# A minibinder at the surface of a bacterial hydrolase-like domain

The target is a bacterial KANL3/Tex30 alpha/beta hydrolase-like domain-containing protein, of which this sequence may be one domain. Its site consists largely of loops, mixing glycines and alanines with histidines, lysines and arginines. The binder has 85 residues and meets the site with three helices, chiefly helix 2. Every structure and every change in binding described here is predicted, and none is measured.

Target: MTTKTQELKLDIERIGTVSAILTQPTHARACYVLAHGAGADMRHSFMEKVAAGLAERGIATFRFNFPYMEKKLGRPDPPAIAHASVRAAVAEAARLCPGLKLVAGGKSFGGRMTSQAQSKSPLPDVKGLAFLGFPLHAAKKPSSERAEHLAAIAIPLLFLQGTRDELADLGYLKPVIAQLGAKATLHEVAGGDHSFAVLKKSGRTNDEALTEVLHALAAWIDKLS

Starting binder: SSSSSSDDDEEQAKELKYFMRQLRRLRRRRRRRRGGDDDDDLDSKISDARDAIFELLDEARDSPSGRFDKQLQELRKDMSDFFDI

Modelled complex:
Amino acid sequence: MTTKTQELKLDIERIGTVSAILTQPTHARACYVLAHGAGADMRHSFMEKVAAGLAERGIATFRFNFPYMEKKLGRPDPPAIAHASVRAAVAEAARLCPGLKLVAGGKSFGGRMTSQAQSKSPLPDVKGLAFLGFPLHAAKKPSSERAEHLAAIAIPLLFLQGTRDELADLGYLKPVIAQLGAKATLHEVAGGDHSFAVLKKSGRTNDEALTEVLHALAAWIDKLS
Amino acid sequence: SSSSSSDDDEEQAKELKYFMRQLRRLRRRRRRRRGGDDDDDLDSKISDARDAIFELLDEARDSPSGRFDKQLQELRKDMSDFFDI
């Protein structure tokens, strides 16, 4: 399989220009617009591994930096700026990958901002949202309030979630997913933390856990209409 | 059986201090490592600690106590080290 990687600029109307990367295997069948978490940029090793692993599975990724990360500001963007950034990324991915099935989402903060953008106004041509560690609540303060907007989303949702994720107590997440009904799918990664890392004594490696995540993500994308 | 807002603020401040200490410790470990065998694990632990810090700050944004403002100032003094990748 041959993979083409393009380094690009993404113009976000009235906000500015950020860096982006399109990773596209030959004969890609889908594109995942992949937003980074609050503590990383688009080139963090986790993001690189997800992009490379999805490319091996025939899935393109469009990564971008949120403006705060591009400009090295000391805090994540407010939601309005993050949502506009996601919309610009989706539009650019659609333009660069005409005819490919689009999905969107990301790691932690990036996934949550993508879901908020979708809930406020549907992202054009996006067939589903996939979350790599949805940040349901702050550490040690479990609640489900941050998932309330998900009820307004009509397209399929995939939650890829470690069972040791401090930002998403499964006792709170599972009822949310049950209430969302058939549109929501939960894939638990046994022993995984917020980045799906596992304890060395578990008998599994971090690469094996991430392989499980990427396999589940690709299979779910294939089921989208 | 609801808890008060002041109890929640105190718990958040405690957790913020914990993750800030963990972030400092992890960054020192990354600076001292040789060979880079643990690079991906340390990088993910650092970014996960930042994710945790952000979610605490995002939840505490409307606190009237002033305690959050002091913790935010301390965070801003430390954050330049990470965003300077």
């Amino acid at each position: 399989m041959t993979t083409k990687t393009q380094e690009l600029k993404l113009d976000i109307e009235r906000i500015g220009t950020v860096s982006a990367i399109l990773t596209q295997p030959t004969h890609a069948r889908a594109c995942y617009v992949l937003a980074h978490g609050a503590g990383a940029d688009m080139r963090h090793s986790f993001m690189e591994k997800v992009a490379a692993g999805l490319a091996e599975r025939g899935i393109a990724t469009f990564r971008f930096n949120f403006p705060y990360m591009e400009k090295k500001l000391g805090r994540p963007d407010p939601p309005a700026i993050a949502h506009a950034s996601v919309r610009a990324a989706v539009a650019e991915a659609a333009r660069l990958c005409p005819g490919l099935k689009l999905v969107a989402g990301g790691k932690s903060f990036g996934g949550r901002m993508t879901s908020q953008a979708q809930s406020k106004s549907p992202l054009p041509d996006v067939k589903g949202l996939a979350f790599l560690g949805f940040p349901l609540h702050a550490a040690k303060k479990p609640s489900s309030e941050r998932a309330e907007h998900l009820a307004a989303i009509a397209i399929p949702l995939l939650f890829l979630q470690g069972t040791r994720d401090e930002l998403a107590d499964l006792g709170y997440l599972k009822p949310v997913i049950a209430q969302l009904g058939a549109k929501a799918t939960l894939h638990e990664v046994a022993g995984g933390d917020h980045s799906f890392a596992v304890l060395k004594k578990s008998g599994r490696t971090n690469d094996e856990a991430l392989t499980e995540v990427l396999h589940a993500l690709a299979a779910w994308i294939d089921k989208l209409s | 059986s609801s808890s008060s807002s002041s109890d929640d603020d105190e718990e958040q401040a405690k957790e913020l201090k914990y993750f800030m200490r963990q972030l400092r410790r992890l960054r020192r470990r990354r600076r001292r490592r040789r060979g880079g065998d643990d690079d991906d694990d340390l990088d993910s632990k650092i970014s996960d600690a930042r994710d945790a810090i952000f979610e605490l700050l995002d939840e505490a944004r409307d606190s009237p106590s002033g305690r959050f403002d002091k913790q935010l100032q301390e965070l801003r003094k430390d954050m330049s080290d990470f965003f300077d990748i």

Each step applies several binder edits together to the best design so far, so no outcome can be assigned to one edit alone.

## Helix 2 along the site

Step 1. The p.Asp41Leu, p.Ser44Glu, p.Asp48Asn variant is predicted to be a weaker binder than the starting design. All three edits lie in helix 2. Binder Asp48 forms a salt bridge with target Lys107 and hydrogen bonds with target Ser195. Neutral Asn48 still bonds to Ser195 and turns a like-charge approach to target Asp193 into a hydrogen bond, but gives up the salt bridge, which may matter more. Binder positions 41 and 44 only graze the target, before and after.

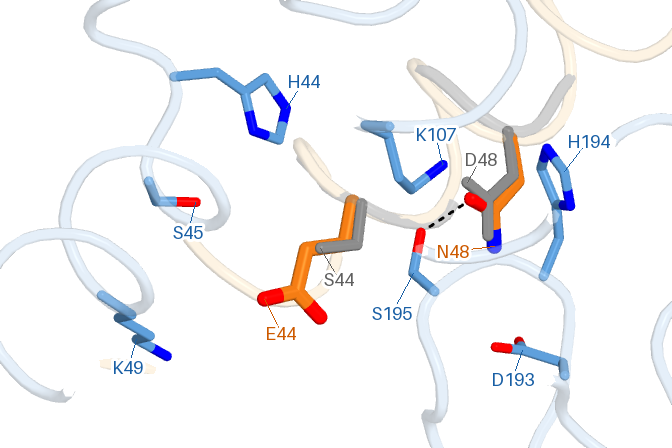
Binder edits p.Asp48Asn and p.Ser44Glu near target His44, Lys49, Lys107, Asp193 and Ser195, with old side chains gray, new ones orange and target residues blue. Dashes in these pictures mark polar contacts in a single prediction; the text goes by what most predictions agree on, which may be fewer bonds.

Step 2. Bottom line on p.Glu11Asp, p.Asp51Phe and p.Ile85Val: much poorer predicted binding. No reliable pose emerges, so only the old contacts offer clues. Binder Asp51 hydrogen-bonds to target His194 and the backbone of Ala38 and Gly39, and pairs with Lys107. A phenyl ring can replace none of these bonds, making it the likeliest cause, since binder Glu11 and Ile85 have little or no contact to lose.

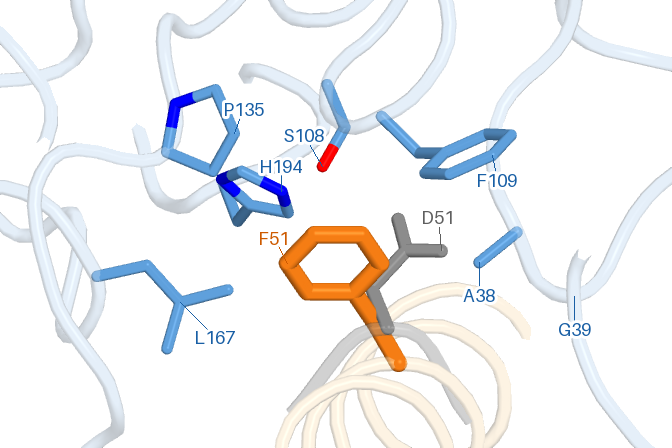
Binder edit p.Asp51Phe among target Ala38, Gly39, Phe109 and His194.

Step 3. Carrying p.Asp43Tyr, p.Leu56Val and p.Met79Ser, the binder is expected to bind far worse than the best design so far. Tyr43 rests on target His44 and Ser45 but lacks the old backbone hydrogen bond to His44. Shorter Val56 no longer reaches target Ala138, and Ser79 in helix 3 loses a faint touch on target Gly74. These small losses may add up.

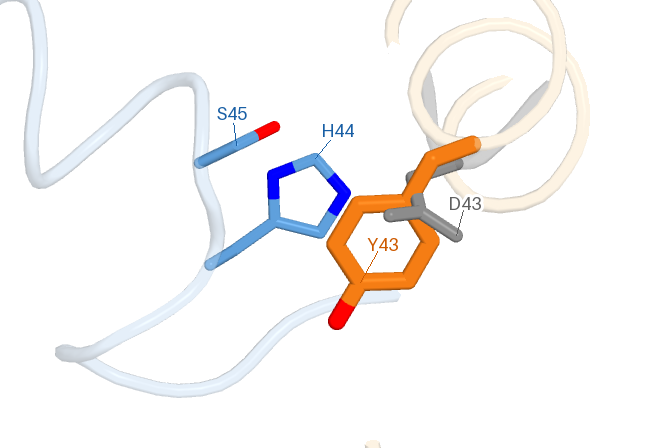
Binder edit p.Asp43Tyr beside target His44 and Ser45.

Step 4. The p.Glu11Ser, p.Arg50Leu, p.Glu55Arg variant is a much weaker predicted binder, and its placement on the target is uncertain. Binder Glu55 forms salt bridges with target Arg112 and Arg146, so an arginine here probably turns attraction into repulsion. The edits also remove binder Arg50, which lies against target Gly39, and Glu11, which skims target Lys140. The starting design remains the best so far.

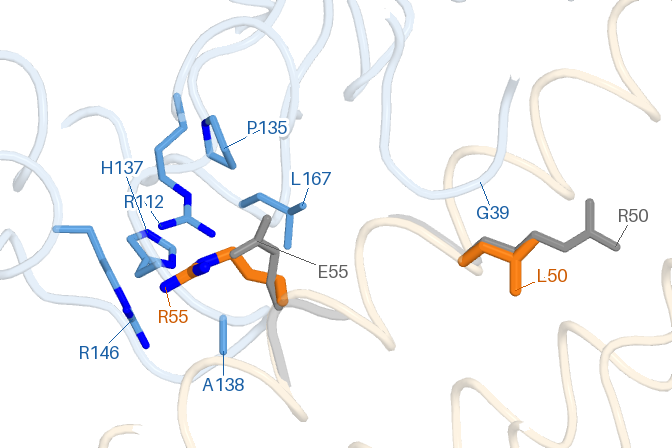
Binder edits p.Glu55Arg and p.Arg50Leu with target Gly39, Arg112, Pro135 and Arg146.

## The loops around target Gly74 and Lys141

Step 5. Bottom line on p.Gln12Thr and p.Phe83Tyr: improved predicted binding. In helix 1, Thr12 hydrogen-bonds to target Lys141, which the glutamine only brushes. In helix 3, the ring at 83 shifts from target Met69 and Gly74 onto Lys72, while binder Arg76 and Met79 settle against Gly74. Either the new bond or the repacking could explain the gain. Both edits are carried forward.

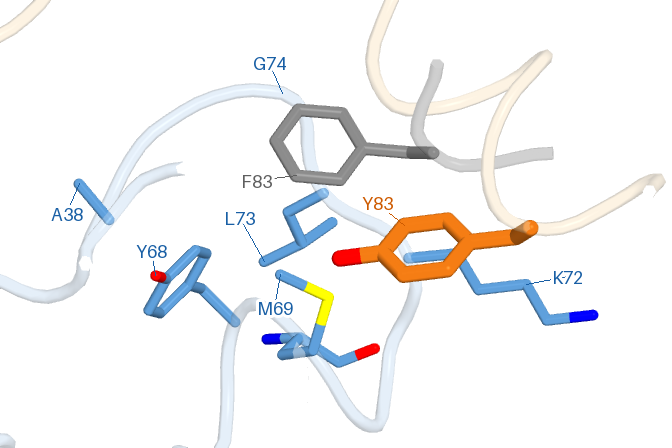
Binder edit p.Phe83Tyr with target Met69, Lys72, Leu73 and Gly74.

Step 6. Carrying p.Phe19Ala, p.Asp48Glu and p.Glu59Asp, the binder is modelled to bind far worse than the best design so far. Glu48 keeps the charge yet loses target Lys107 and Ser195 and stays near acidic Asp193, suggesting that length matters too. Ala19 gives up helix 1's contact with target Ala139. Asp59 trades contact with target Lys141 for a salt bridge to Arg146, apparently too little to compensate.

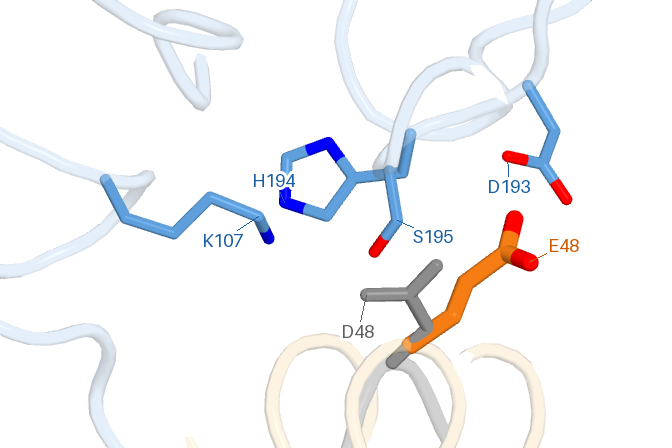
Binder edit p.Asp48Glu among target Lys107, Asp193, His194 and Ser195.

Step 7. The p.Arg61Met, p.Arg76Glu, p.Ser80Ala variant is predicted to be a stronger binder than the best design so far. Glu76 forms a salt bridge with target Arg75, plausibly suiting this basic loop better than another arginine does. Met61, in helix 2, lies on target Pro76, where Arg61 has no stable contact. Ala80 sits clear of the target, while binder Tyr83 gains a hydrogen bond to the backbone of target Leu73. All three edits are kept.

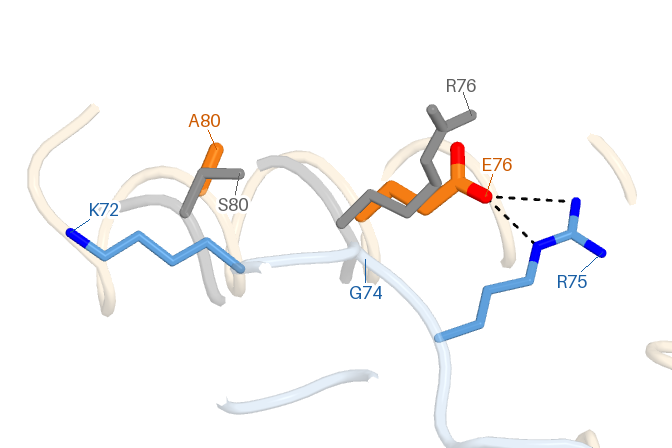
Binder edits p.Arg76Glu and p.Ser80Ala beside target Lys72, Gly74 and Arg75.

Step 8. Bottom line on p.Asp8Tyr, p.Phe19Leu and p.Ala52Glu: poorer predicted binding. Tyr8 cannot keep the aspartate's salt bridge to target Lys141, and Leu19, like the earlier alanine, falls short of target Ala139. Glu52 adds contact with target Leu167, though it brings a charge to a nonpolar side chain. The loosening of helix 1 is a plausible cause.

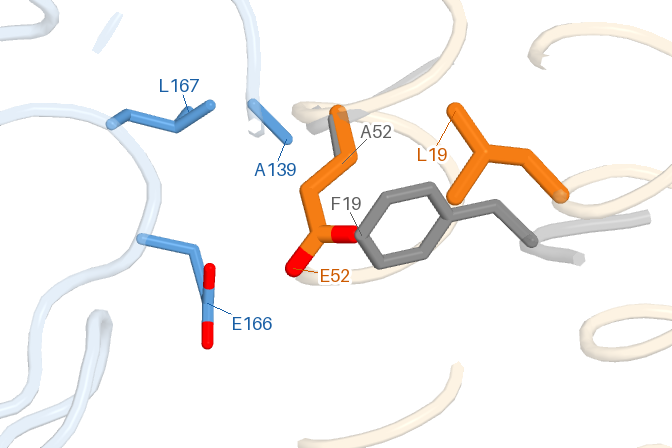
Binder edits p.Ala52Glu and p.Phe19Leu with target Ala139, Glu166 and Leu167.

Step 9. Carrying p.Glu11Lys, p.Arg33Gln and p.Asp58Ile, the binder is computed to bind better than the best design so far. Lys11 lies along both target Lys140 and Lys141, where the glutamate meets only Lys141. Loop position 33 stays away from the target, and Ile58 gives up a salt bridge to target Arg112. These contacts do not readily explain the gain, though they suggest that this bridge is dispensable. All three edits are carried forward.

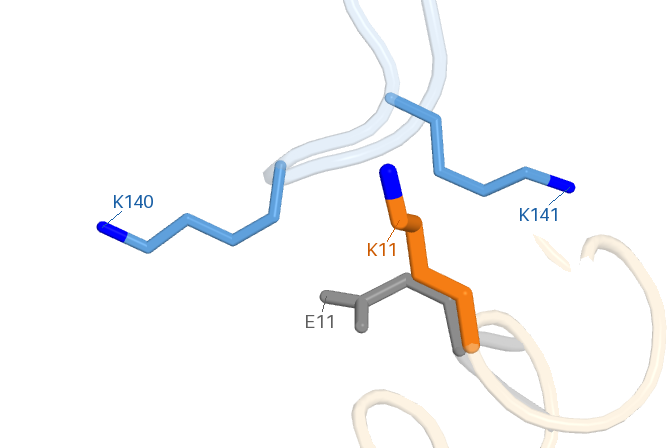
Binder edit p.Glu11Lys beside target Lys140 and Lys141.

## Helix 2 and its flanking helices

Step 10. The p.Asp48Tyr, p.Met79Lys, p.Tyr83Arg variant is a far weaker predicted binder than the best design so far. Bulky Tyr48 leaves target Lys107 and Ser195 for Glu166 and Leu167. Lys79 loses the methionine's contact with target Gly74, and Arg83 exchanges hydrogen bonds to the backbone of target Tyr68 and Leu73 for one to Met69. Both new positive charges lie near target Lys72, which may add repulsion.

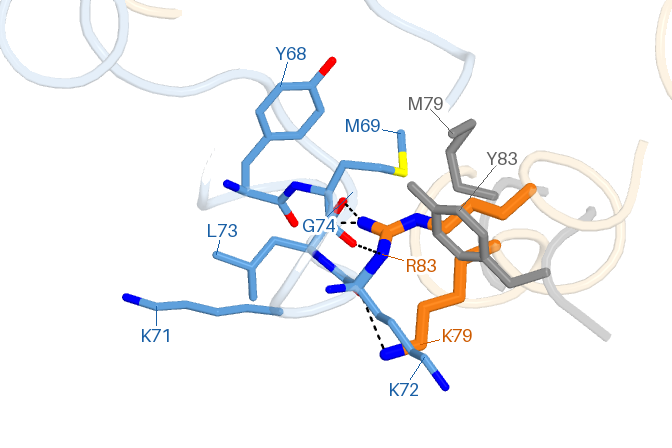
Binder edits p.Tyr83Arg and p.Met79Lys with target Tyr68, Met69, Lys72, Leu73 and Gly74, the old binder laid onto the new pose.

Step 11. Bottom line on p.Thr12Arg, p.Asp41Ser and p.Leu56Ile: much poorer predicted binding. Arg12 replaces a hydrogen bond to target Lys141 with a like-charge encounter. Ser41 drops the bond that binder Asp41 now makes to target Asn206. Ile56 scarcely reaches target Ala138; as with valine, branching close to the backbone seems to give the wrong shape.

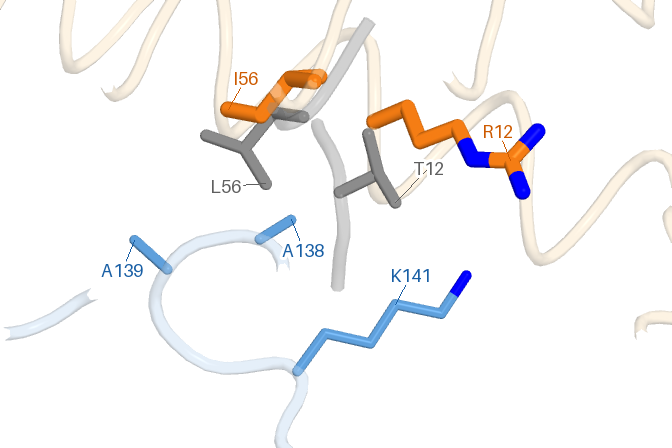
Binder edits p.Leu56Ile and p.Thr12Arg near target Ala138, Ala139 and Lys141.

Step 12. Carrying p.Ala52Val, p.Leu56Glu and p.Glu76Met, the binder is expected to bind far worse than the best design so far. Met76 still touches target Arg75 but cannot pair with its charge. Glu56 leaves target Ala138 for a salt bridge with Lys141, while binder Asp8 loses its own bridge to that lysine, so the acids may compete. Val52 adds contact with target Leu167 without rescuing the design.

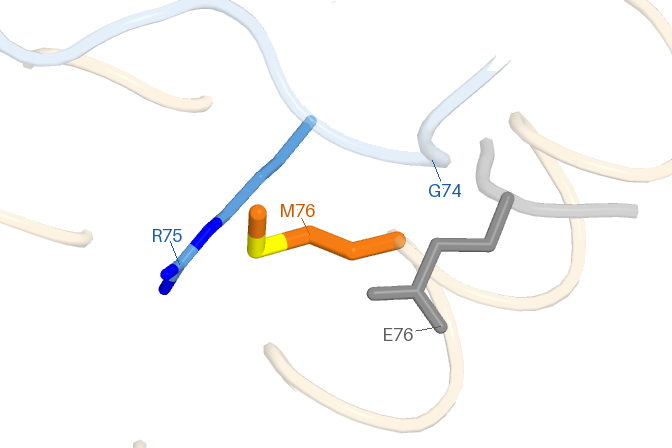
Binder edit p.Glu76Met beside target Gly74 and Arg75.

Step 13. The p.Thr12Ile, p.Asp48Phe, p.Phe54Tyr variant is predicted to be a much weaker binder. Ile12 touches target Lys141 but has no hydroxyl to bond with it. Phe48 lies on target Glu166, Leu167 and His194, abandoning Lys107 and Ser195. Tyr54 keeps the phenylalanine's contacts with target Ala38, Pro76 and Phe109, so the lost polar bonds are the likelier explanation.

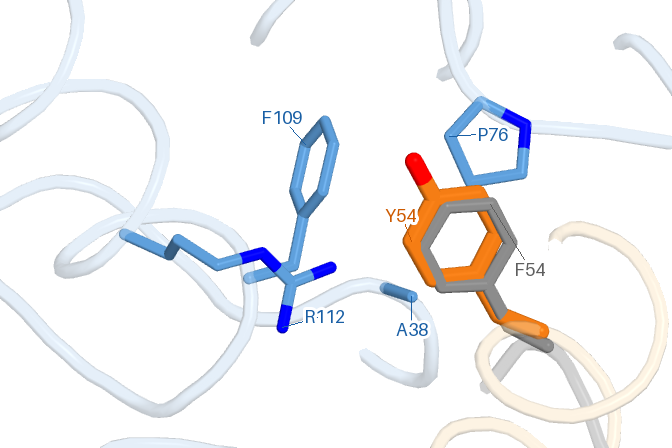
Binder edit p.Phe54Tyr among target Ala38, Pro76, Phe109 and Arg112.

Step 14. Bottom line on p.Asp43Gln, p.Ala52Trp and p.Phe82Lys: much poorer predicted binding. Binder Phe82 covers target Ala40, Asp41 and Met69, and Lys82 holds none of them, probably a substantial loss of packing for helix 3. Gln43 keeps the backbone bond to target His44 and adds a hydrogen bond to Ser45. Trp52 meets target Leu167, but may be too large to sit comfortably.

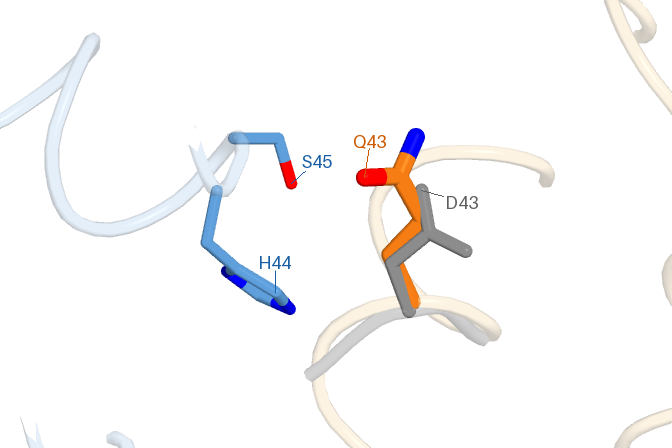
Binder edit p.Asp43Gln beside target His44 and Ser45.

Step 15. Carrying p.Phe54Glu, p.Met61Ile and p.Tyr83Arg, the binder is modelled to bind far worse than the best design so far. Glu54 loses target Phe109 and pairs with Arg75, while binder Glu76 loses its bridge to that arginine. Ile61 only grazes target Arg75, on which Met61 now rests, and Arg83 retains only target Lys72. Removing two rings likely costs packing that a relocated salt bridge cannot repay.

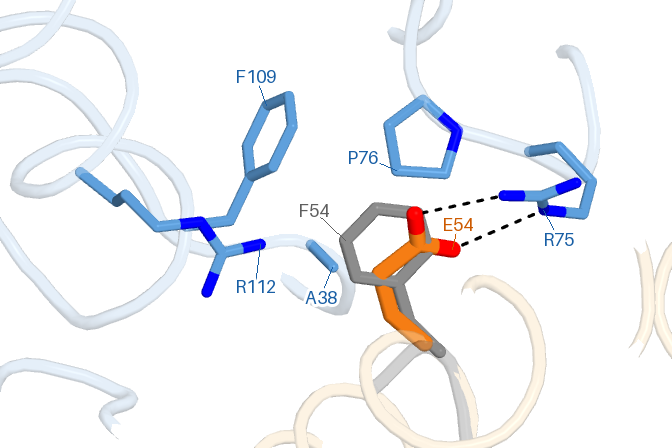
Binder edit p.Phe54Glu among target Ala38, Arg75, Pro76 and Phe109.

## Target Ala138 and the neighbouring arginines

Step 16. The p.Asp43Ser, p.Leu56Phe, p.Glu76Ala variant is a weaker predicted binder than the best design so far. Phe56 spreads from target Ala138 onto Ala139 and Lys141, and Ser43 adds a hydrogen bond to target His44. Ala76, however, loses target Arg75 altogether, and binder Asp40 stops packing against target Ser45 and Lys49. Those losses may outweigh the gains.

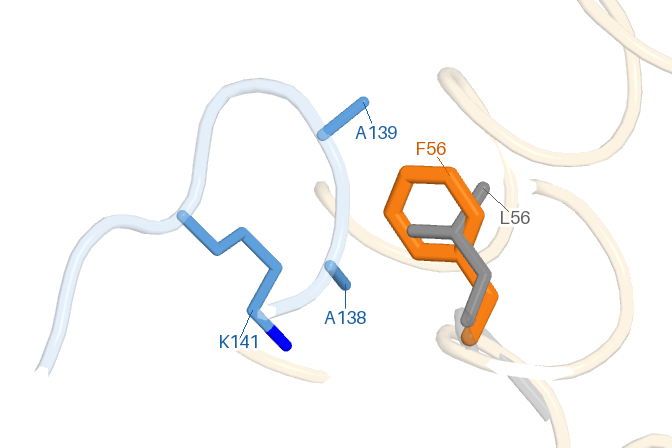
Binder edit p.Leu56Phe with target Ala138, Ala139 and Lys141.

Step 17. Bottom line on p.Leu56Tyr and p.Glu59Arg: poorer predicted binding. Tyr56 covers target Ala138, Ala139 and Lys141 and hydrogen-bonds to the Ala139 backbone. Arg59 forms a salt bridge with target Glu145, where Glu59 only skims Arg146. The interface looks richer, so the contacts leave this decline unexplained.

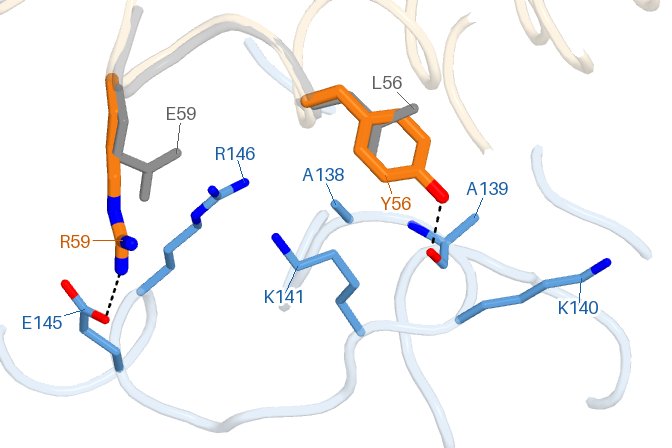
Binder edits p.Leu56Tyr and p.Glu59Arg with target Ala138, Ala139, Lys141, Glu145 and Arg146.

Step 18. Carrying p.Glu15Arg, p.Glu55Lys and p.Leu72Met, the binder is predicted to bind far worse than the best design so far, and finds no dependable pose. As with Arg55, a positive charge replaces the partner of target Arg112 and Arg146, making repulsion the likely cause. Arg15 also reverses a charge beside target Lys140, and Met72 replaces a leucine resting on target Arg75.

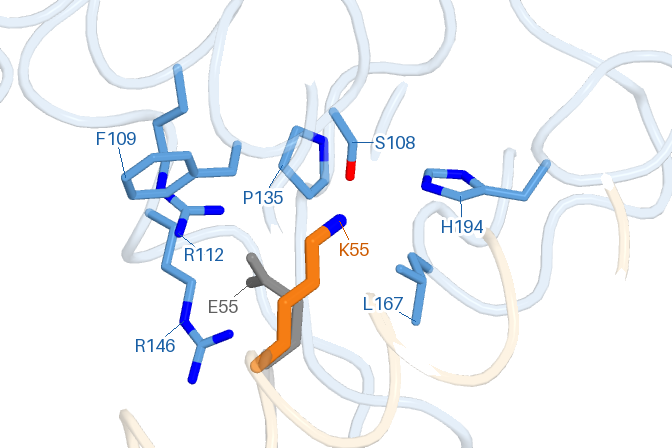
Binder edit p.Glu55Lys with target Arg112, Pro135 and Arg146, the variant laid onto the earlier design's pose.

## The whole interface

The best design overall comes from step 9 and carries p.Glu11Lys, p.Gln12Thr, p.Arg33Gln, p.Asp58Ile, p.Arg61Met, p.Arg76Glu, p.Ser80Ala and p.Phe83Tyr. It is predicted to bind far better than the start, with a confidently modelled interface.

Final binder: SSSSSSDDDEKTAKELKYFMRQLRRLRRRRRRQRGGDDDDDLDSKISDARDAIFELLIEAMDSPSGRFDKQLQELEKDMADFYDI

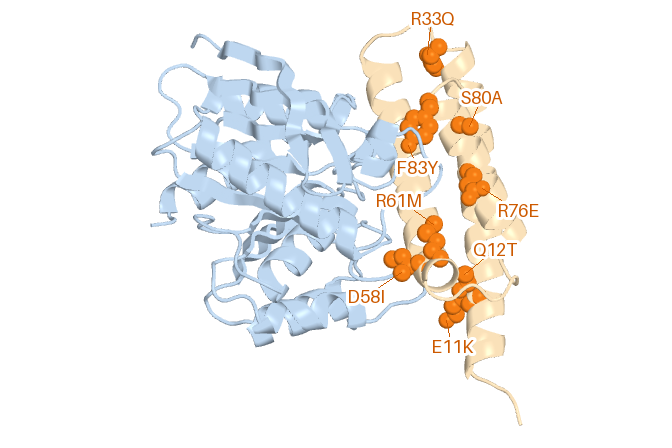
The final complex, with the target pale blue, the binder pale orange and side chains that differ from the start as orange spheres.

The predictions favor three acids on helix 2, though always on evidence from combined edits. Binder Asp48 and Asp51 engage target Lys107 and nearby hydrogen-bond donors, and binder Glu55 pairs with target Arg112 and Arg146. Beside them, the binder does best with Phe54 against target Ala38, Pro76 and Phe109, and Leu56 against target Ala138.

On the flanks, the predictions favor binder Asp8 and Thr12 as polar partners for target Lys141, and binder Phe19 for reaching target Ala139. Helix 3 does best with Glu76 facing target Arg75, and with the rings of Phe82 and Tyr83 around target Met69, the tyrosine also bonding to the target's backbone.

The changes to avoid, by these predictions, are replacing binder Asp48, even with asparagine or glutamate, putting a ring at 51, enlarging Ala52, and placing positive charge at binder positions 12, 55, 82 or 83. Extra contacts alone do not ensure better predicted binding, especially when they come at the expense of an existing salt bridge or hydrogen bond.